Mutations at the interface of a nanobody and an archaeal Roadblock/LAMTOR2 protein

The starting design is a nanobody that sits against a helix and neighbouring loops of an archaeal Roadblock/LAMTOR2 domain-containing protein. All structures and changes in binding described here are computed, not measured.

Target sequence: MNDQAVQMLEKILDINENIYGVALIDGKGKVLAQTGNWDIRKDAPGVLATWNANQGSVSILGIRYIVVENIPERLIATNPTGKGHVIALTAGPAKLVVYINPAIGPTQVLNDVYMSALRLAKVL

Starting nanobody, numbered sequentially rather than by an antibody scheme: QVQLQESGGGLVQAGGSLRLSCAASGSTSGIDRMGWYRQAPGKQRELVAAISSSGYTSYANSVKGRFTISRDNAANTVYLQMNSLKPEDTAVYYCNVRVSDNGPLLERYWGQGTQVTVSS

Folding the sequences together gives this model.
């Protein structure tokens, strides 16, 4: 993995305490970088498949998330039993995927996730 | 459970230095990142610096070049060396540890805070 990219992802966790994990994936579902606490390499292709095929749910690390928004710019999914949320955003040629604290609404972190995706897009 | 004990705060004149320490105890095996945050009166808590178990660091722009974070993994202790202190650095400084436990769940623990006051 690219150490600089990992450092940028780890800073996202530092800046917003409600973001619990971050991964950067390419258009084929390969993980380019991820925070060490959240290894989604096995599930990342499923995130893209769900987003691209407008499927109703995605499973990551054994947690099922129900899709509540799917547009070309972003995917938002939530676990209905309080196990968290996932947002995926386009970051230039890559996709930024984040795991979010179940205690808040997923849109409360959306601005920080969006700004992080913009910063990453500038260097990818 | 993780318990945190901060030390090293106090009153210092502008231009001075302080070194903060925070020791973690309890269920410490899962700690993957340690850091310092601060909160000034009437402001939101903000990141100051963080460091991973492998030594990767991040800093707020306002403290780069003046503050240095380090950690002793064997002692589960994080340090913040604060040089060239300014009155705007006045805040309660909180230690935070991030525990990667149970896969997708990420827990954070906070210290009770230590006051840093920088007089002009």

The binder's Arg33, Tyr37, Leu47, Ala50 and Ser58 surround the target's helical Asp14, while CDR3 reaches the target's Glu17, Tyr20, Asn37 and Tyr99. Throughout, mutated residues are the binder's, and the residues they contact are the target's.

The first design, Pro104Phe/Arg108Asn, changes two CDR3 residues. Pro104 rests on the target's Tyr99, and Arg108 hydrogen-bonds to the backbone of Leu13 and Glu17. The model expects binding to fall sharply. No reliable complex emerges; asparagine may be too short to reach that backbone, though either mutation could be responsible.

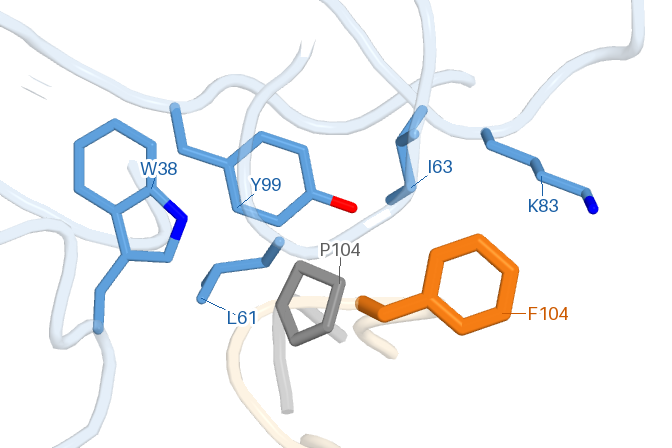
Pro104Phe near the target's Trp38 and Tyr99, with the old side chain gray, the new one orange and target residues blue. Only one of the repeated predictions is pictured each time, with dashes for its possible hydrogen bonds; the text counts only contacts that most of the models share.

In Arg33His/Tyr59Trp/Leu106Ile, the original Arg33 of CDR1 forms a salt bridge with Asp14, Tyr59 of CDR2 grazes Lys11, and Leu106 of CDR3 lies against Tyr20 and Asn37. The combination appears to impair binding severely. The binder cannot be placed confidently, perhaps because the shorter, mostly neutral histidine cannot sustain the salt bridge.

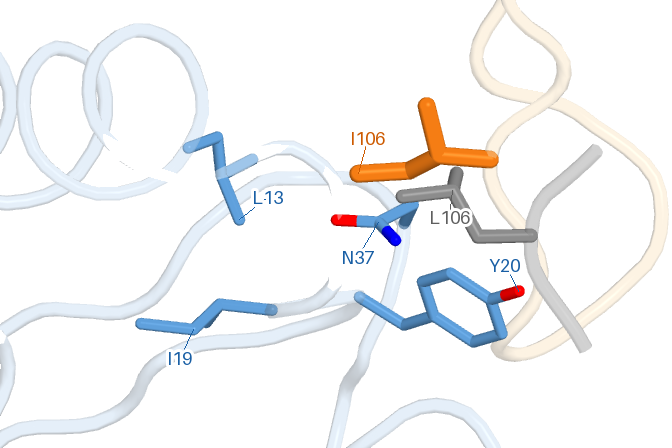
Leu106Ile beside the target's Tyr20 and Asn37.

Arg33Tyr/Arg108Tyr replaces the arginines that engage Asp14 and the backbone of Leu13 and Glu17. Computationally, this binder compares very unfavorably with the running best. Its position is uncertain, and losing two positive charges opposite an acidic surface is a plausible cause.

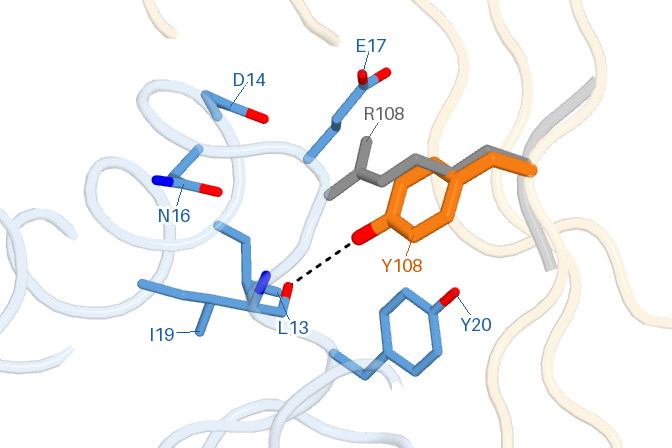
Arg108Tyr beside the target's Leu13, Asn16 and Glu17.

Ser100Glu/Leu106Gly alters two CDR3 residues touching Asn37, with Leu106 also covering Tyr20. The predicted outcome for engagement of the target is a large loss. No dependable pose results. Glycine offers no side chain for packing, and glutamate may be unwelcome near an acidic surface.

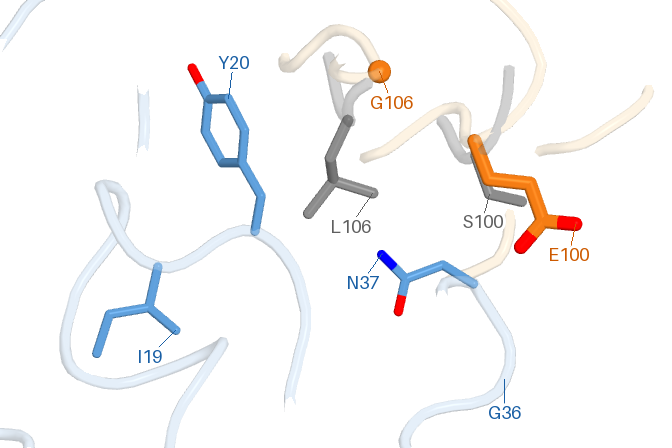
Leu106Gly and Ser100Glu, laid onto the earlier design's pose, near the target's Tyr20 and Asn37.

Asp32Tyr/Pro104Ala changes a CDR1 aspartate with no stable contact and the proline on Tyr99. With the running best as the baseline, the pair raises predicted affinity, and both mutations are carried forward. Tyr32 hydrogen-bonds to Glu10 and the Gly36 backbone and packs against both residues and Asn37. Ala104 only brushes Tyr20 and Tyr99, and the binder's Arg98 loses a salt bridge to Glu10. The tyrosine's new contacts probably explain the gain, although they are not tested alone.

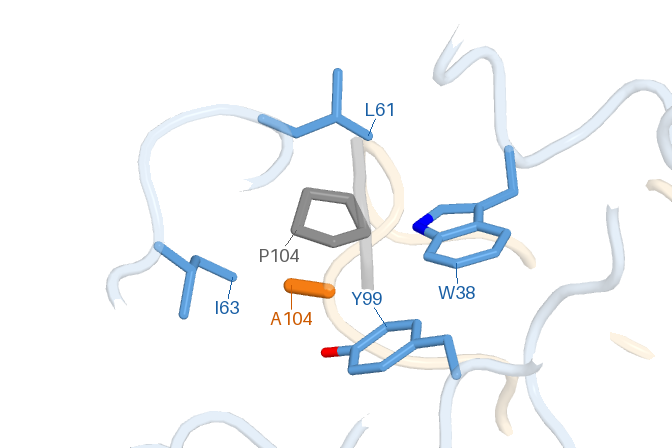
Pro104Ala near the target's Trp38 and Tyr99.

Consider Arg33Thr/Tyr56Gln/Leu105Ile. Arg33 now bridges both Glu10 and Asp14, Tyr56 of CDR2 lies along the helix from Asp3 to Glu10, and Leu105 of CDR3 touches Tyr20. These mutations are predicted to hurt binding badly. The model finds no convincing arrangement, plausibly because two salt bridges and an aromatic ring disappear together.

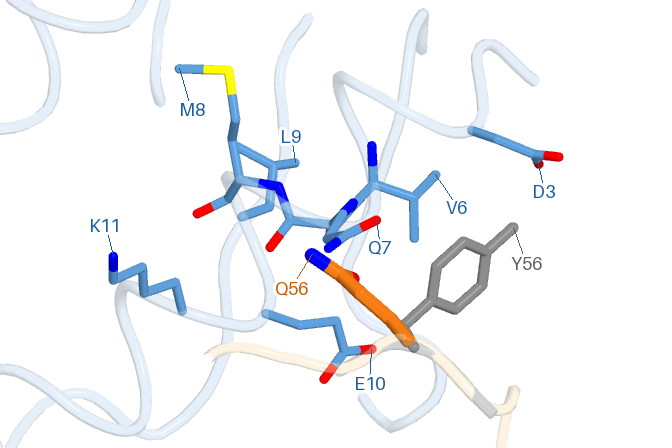
Tyr56Gln, laid onto the earlier design's pose, beside the target's Asp3, Val6, Gln7 and Glu10.

Gly103His adds a side chain where CDR3 only skims Asn37, Trp38 and Tyr99. The model expects binding to hold, and the running best is unchanged. Histidine makes just glancing contact with Ile63 and Tyr99, which suggests room for bulk but little to grip.

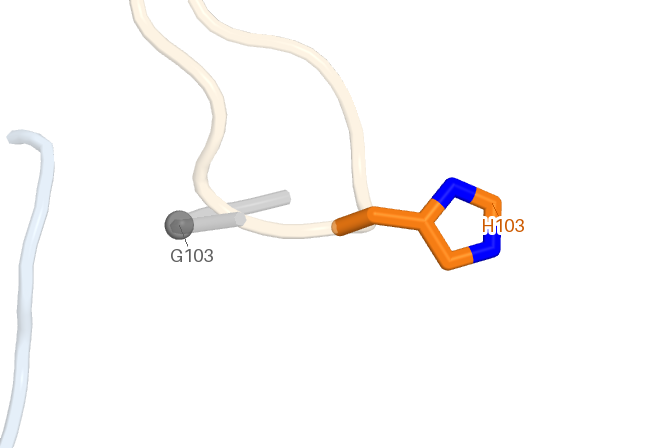
Gly103His, with the old binder laid onto the new pose and no target residue close enough to be drawn.

Arg98Lys replaces a CDR3 arginine that hydrogen-bonds to the backbone of Leu13 and Glu17. It appears to improve binding and joins the running best. Lys98 packs against Leu13 and forms a salt bridge with Asp14, while the binder's Arg108 trades its Glu17 salt bridge for backbone bonds to Glu17 and Ile19. The slimmer lysine may fit better and leave that backbone to Arg108.

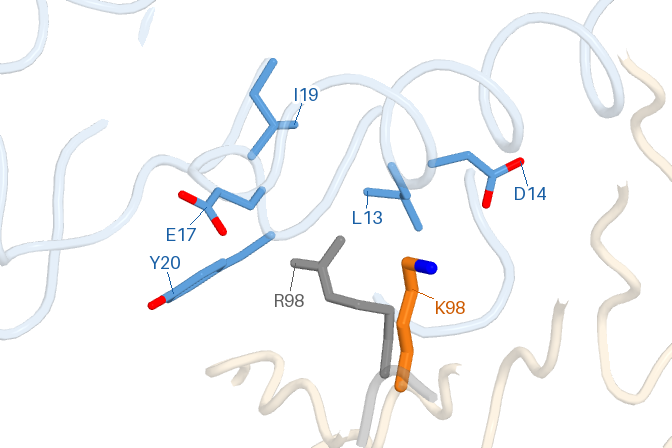
Arg98Lys beside the target's Leu13, Asp14 and Glu17.

Lys98Arg/Ser100His/Arg108His changes the lysine on Leu13 and Asp14, the serine grazing Asn37, and the arginine on the backbone of Leu13, Glu17 and Ile19. In the model, this binder fares far worse than the running best. Arg98 resumes its backbone bonds, His100 hardly meets Asn37, and His108 merely rests against Glu17. Undoing the previous gain and losing Arg108's hydrogen bonds probably both contribute.

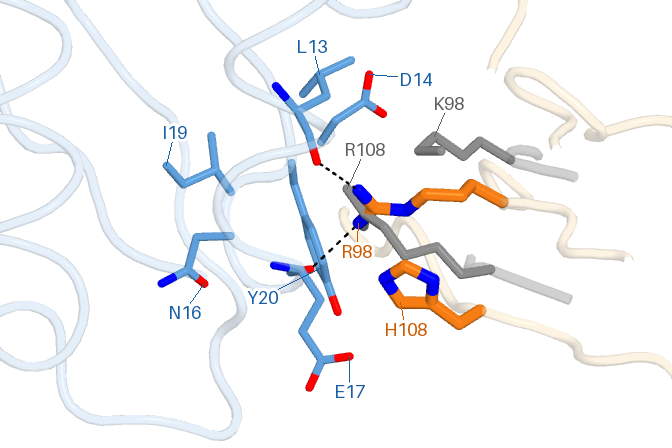
Arg108His and Lys98Arg near the target's Leu13, Asp14, Glu17 and Ile19.

In Ser54Glu/Gly103His/Leu105Arg, the original CDR2 serine has no lasting contact, Gly103 brushes Ile63 and Tyr99, and Leu105 packs against Tyr20 and Pro102. The computed outcome is an improvement, and all three are kept. His103 hydrogen-bonds to Tyr99 through the backbone, Arg105 stays on Tyr20, and the binder's Ala104 settles against Trp38. CDR3 may be better seated, though Gly103His alone was neutral earlier. Glu54 lies near the like-charged Glu10, so its contacts do not explain the gain.

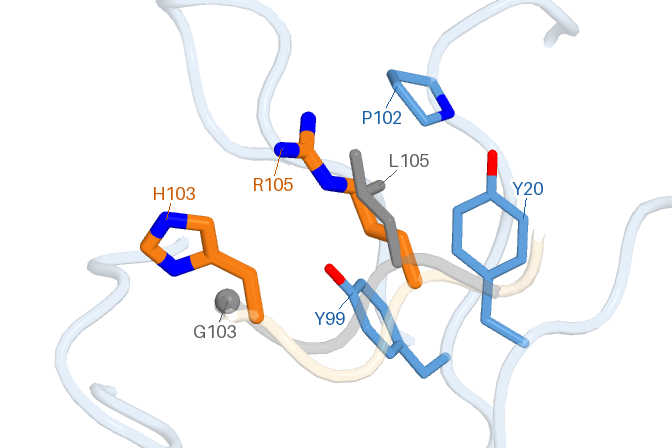
Leu105Arg and Gly103His near the target's Tyr20, Tyr99 and Pro102.

Tyr32Thr/Ser100Gly/Arg108Asn shortens the tyrosine on Glu10, Gly36 and Asn37, the serine near Asn37, and the arginine now bonded to the backbone of Leu13, Asn16, Glu17 and Ile19. Relative to the running best, it lowers predicted affinity greatly. Thr32 scarcely reaches Asn37, Gly100 has no stable partner, and Asn108 only grazes Glu17. The likely cost is the loss of two hydrogen-bond networks.

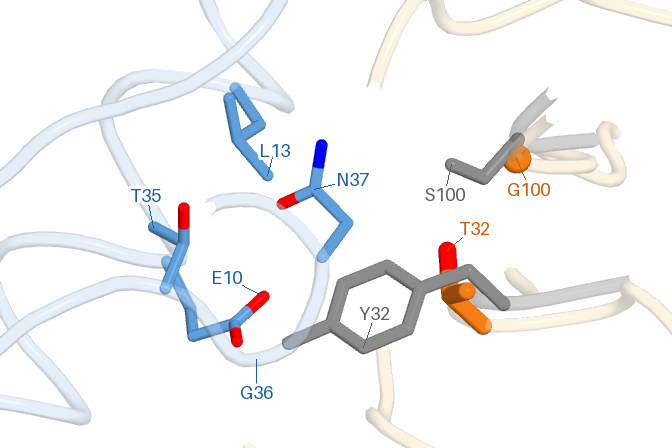
Tyr32Thr and Ser100Gly near the target's Glu10, Gly36 and Asn37.

Take Arg33Tyr, which replaces the arginine bridging Glu10 and Asp14. It is predicted to hurt binding severely. Tyr33 packs against Glu10 without either salt bridge, and the binder's Leu47 loses contact with Asp14. This single mutation isolates the importance of Arg33, probably as the countercharge to both acids.

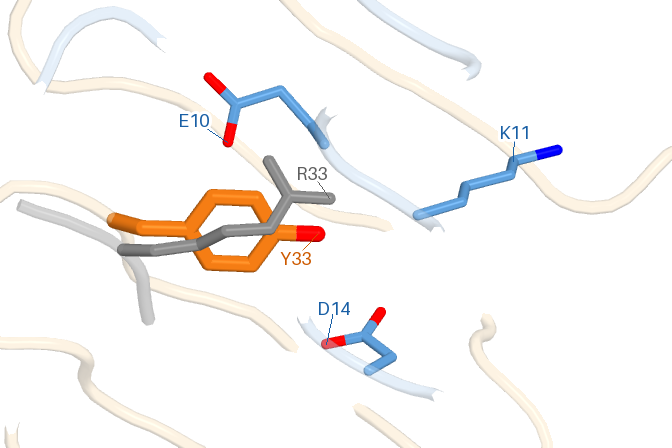
Arg33Tyr beside the target's Glu10, Lys11 and Asp14.

Tyr32Leu/Tyr56Val exchanges the tyrosine on Glu10, Gly36 and Asn37 and the one on Asp3, Val6 and Gln7. The model expects binding to fall. Leu32 retains only Asn37, and Val56 packs against Val6, Gln7 and Glu10 but misses Asp3. These smaller, nonpolar side chains apparently cannot replace the rings and their hydrogen bonds.

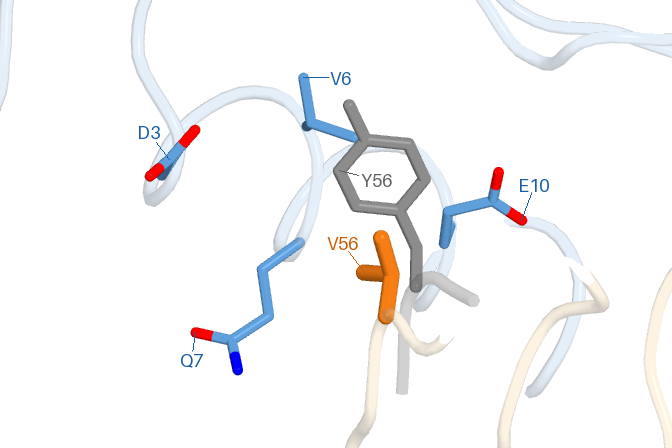
Tyr56Val beside the target's Asp3, Val6, Gln7 and Glu10.

Tyr56Phe/Lys98Met removes the hydroxyl bonded to Asp3 and the charge paired with Asp14. It appears to have little effect on binding and is not retained. Phe56 packs against Asp3 and Gln7, and Met98 against Leu13 and Tyr20. Packing may matter more than polarity at these positions, but the pose also shifts, and a new salt bridge between the binder's Arg45 and the target's Glu17 could be compensating.

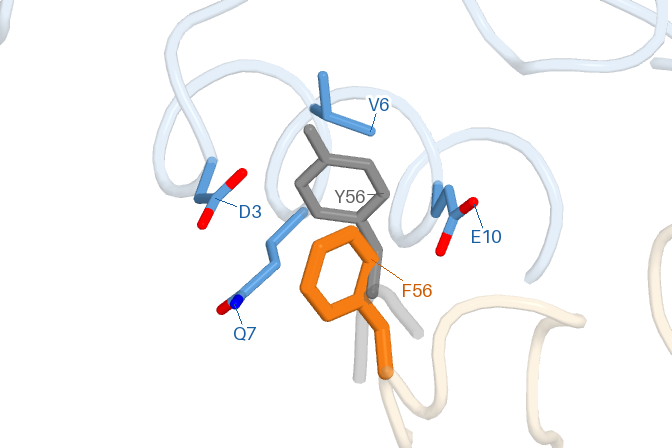
Tyr56Phe beside the target's Asp3, Val6, Gln7 and Glu10.

Tyr32Leu/Leu106Phe/Arg108Trp changes the tyrosine bonded to Glu10 and Gly36, the leucine on Leu13 and Tyr20, and the backbone-binding arginine. The modelled binder compares very poorly with the running best. Leu32 touches only Asn37, Phe106 exchanges Leu13 for Tyr99, and Trp108 simply leans on Glu17. Hydrophobic bulk seems a poor substitute for the lost hydrogen bonds.

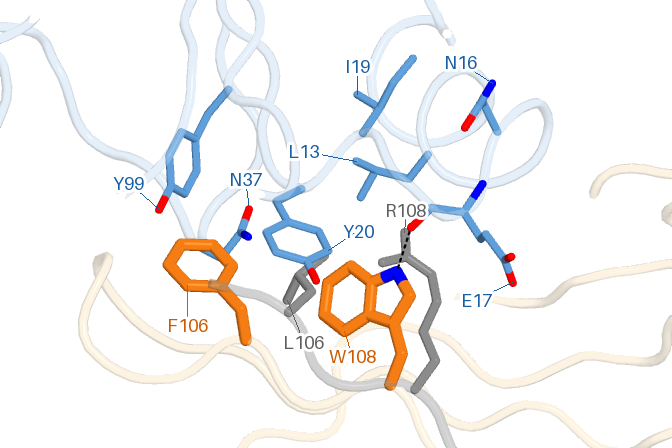
Arg108Trp and Leu106Phe near the target's Leu13, Glu17, Tyr20 and Tyr99.

Tyr32Arg/Glu54Gln replaces the tyrosine spanning Glu10, Gly36 and Asn37 and the glutamate near Glu10. The predicted outcome is a loss. Arg32 forms a salt bridge with Glu10 and still packs against Gly36 and Asn37, while Gln54 has no steady contact. The charges look more favorable, so the missing ring or Gly36 hydrogen bond may be responsible.

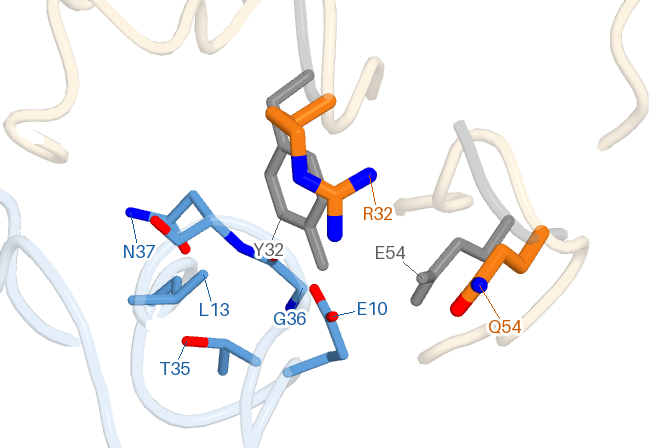
Tyr32Arg and Glu54Gln near the target's Glu10, Gly36 and Asn37.

Ser100Asn/Ala104Ile/Leu106His alters CDR3 where it grazes Asn37, rests on Trp38, and covers Leu13 and Tyr20. Against the running best, it lowers predicted affinity. Asn100 gains a hydrogen bond to Asn37, but Ile104 leaves Trp38 and His106 trades Leu13 for Tyr99. The binder's Lys98 and His103 also lose their bonds to Asp14 and Tyr99, suggesting that the loop sits less well.

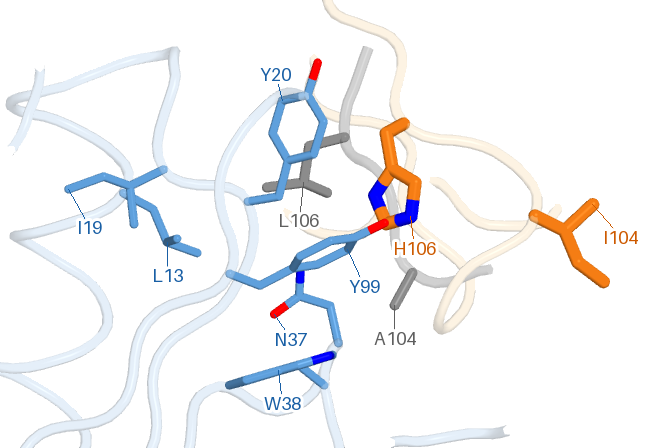
Leu106His and Ala104Ile near the target's Leu13, Tyr20, Trp38 and Tyr99.

The best design overall carries Asp32Tyr/Ser54Glu/Arg98Lys/Gly103His/Pro104Ala/Leu105Arg. It is predicted to bind far better than the starting design, with a confidently modelled interface.

Final sequence: QVQLQESGGGLVQAGGSLRLSCAASGSTSGIYRMGWYRQAPGKQRELVAAISSEGYTSYANSVKGRFTISRDNAANTVYLQMNSLKPEDTAVYYCNVKVSDNHARLERYWGQGTQVTVSS

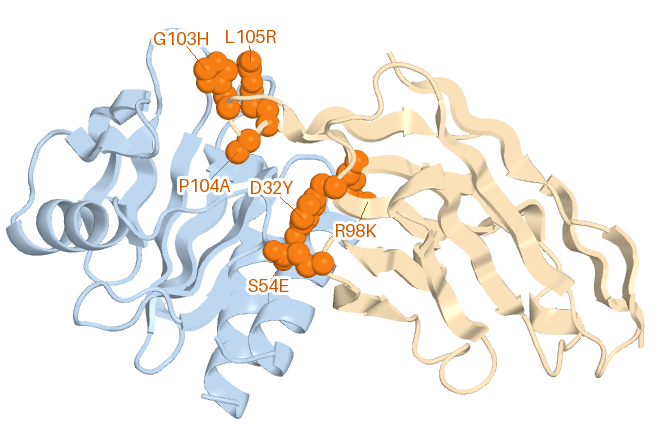
The final complex, with the target pale blue, the binder pale orange and side chains that differ from the start as orange spheres.

Against this target, the predictions favor a binder with Arg33 paired to the helical acids Glu10 and Asp14, Tyr32 reaching Glu10 and the Gly36 loop, and Arg108 donating hydrogen bonds to the backbone between Leu13 and Ile19. The evidence is most direct for Arg33, since the other two change only alongside further mutations. At binder position 98, lysine is preferred to arginine, and methionine may serve, both packing against the target's Leu13. The predictions also lean toward an aromatic ring at 56 along the helix, a small residue at 104 beside the target's Trp38, and leucine at 106 over its Leu13 and Tyr20. They argue against replacing Arg33 or Arg108 with short or aromatic side chains, and against giving up Tyr32, even for a salt bridge.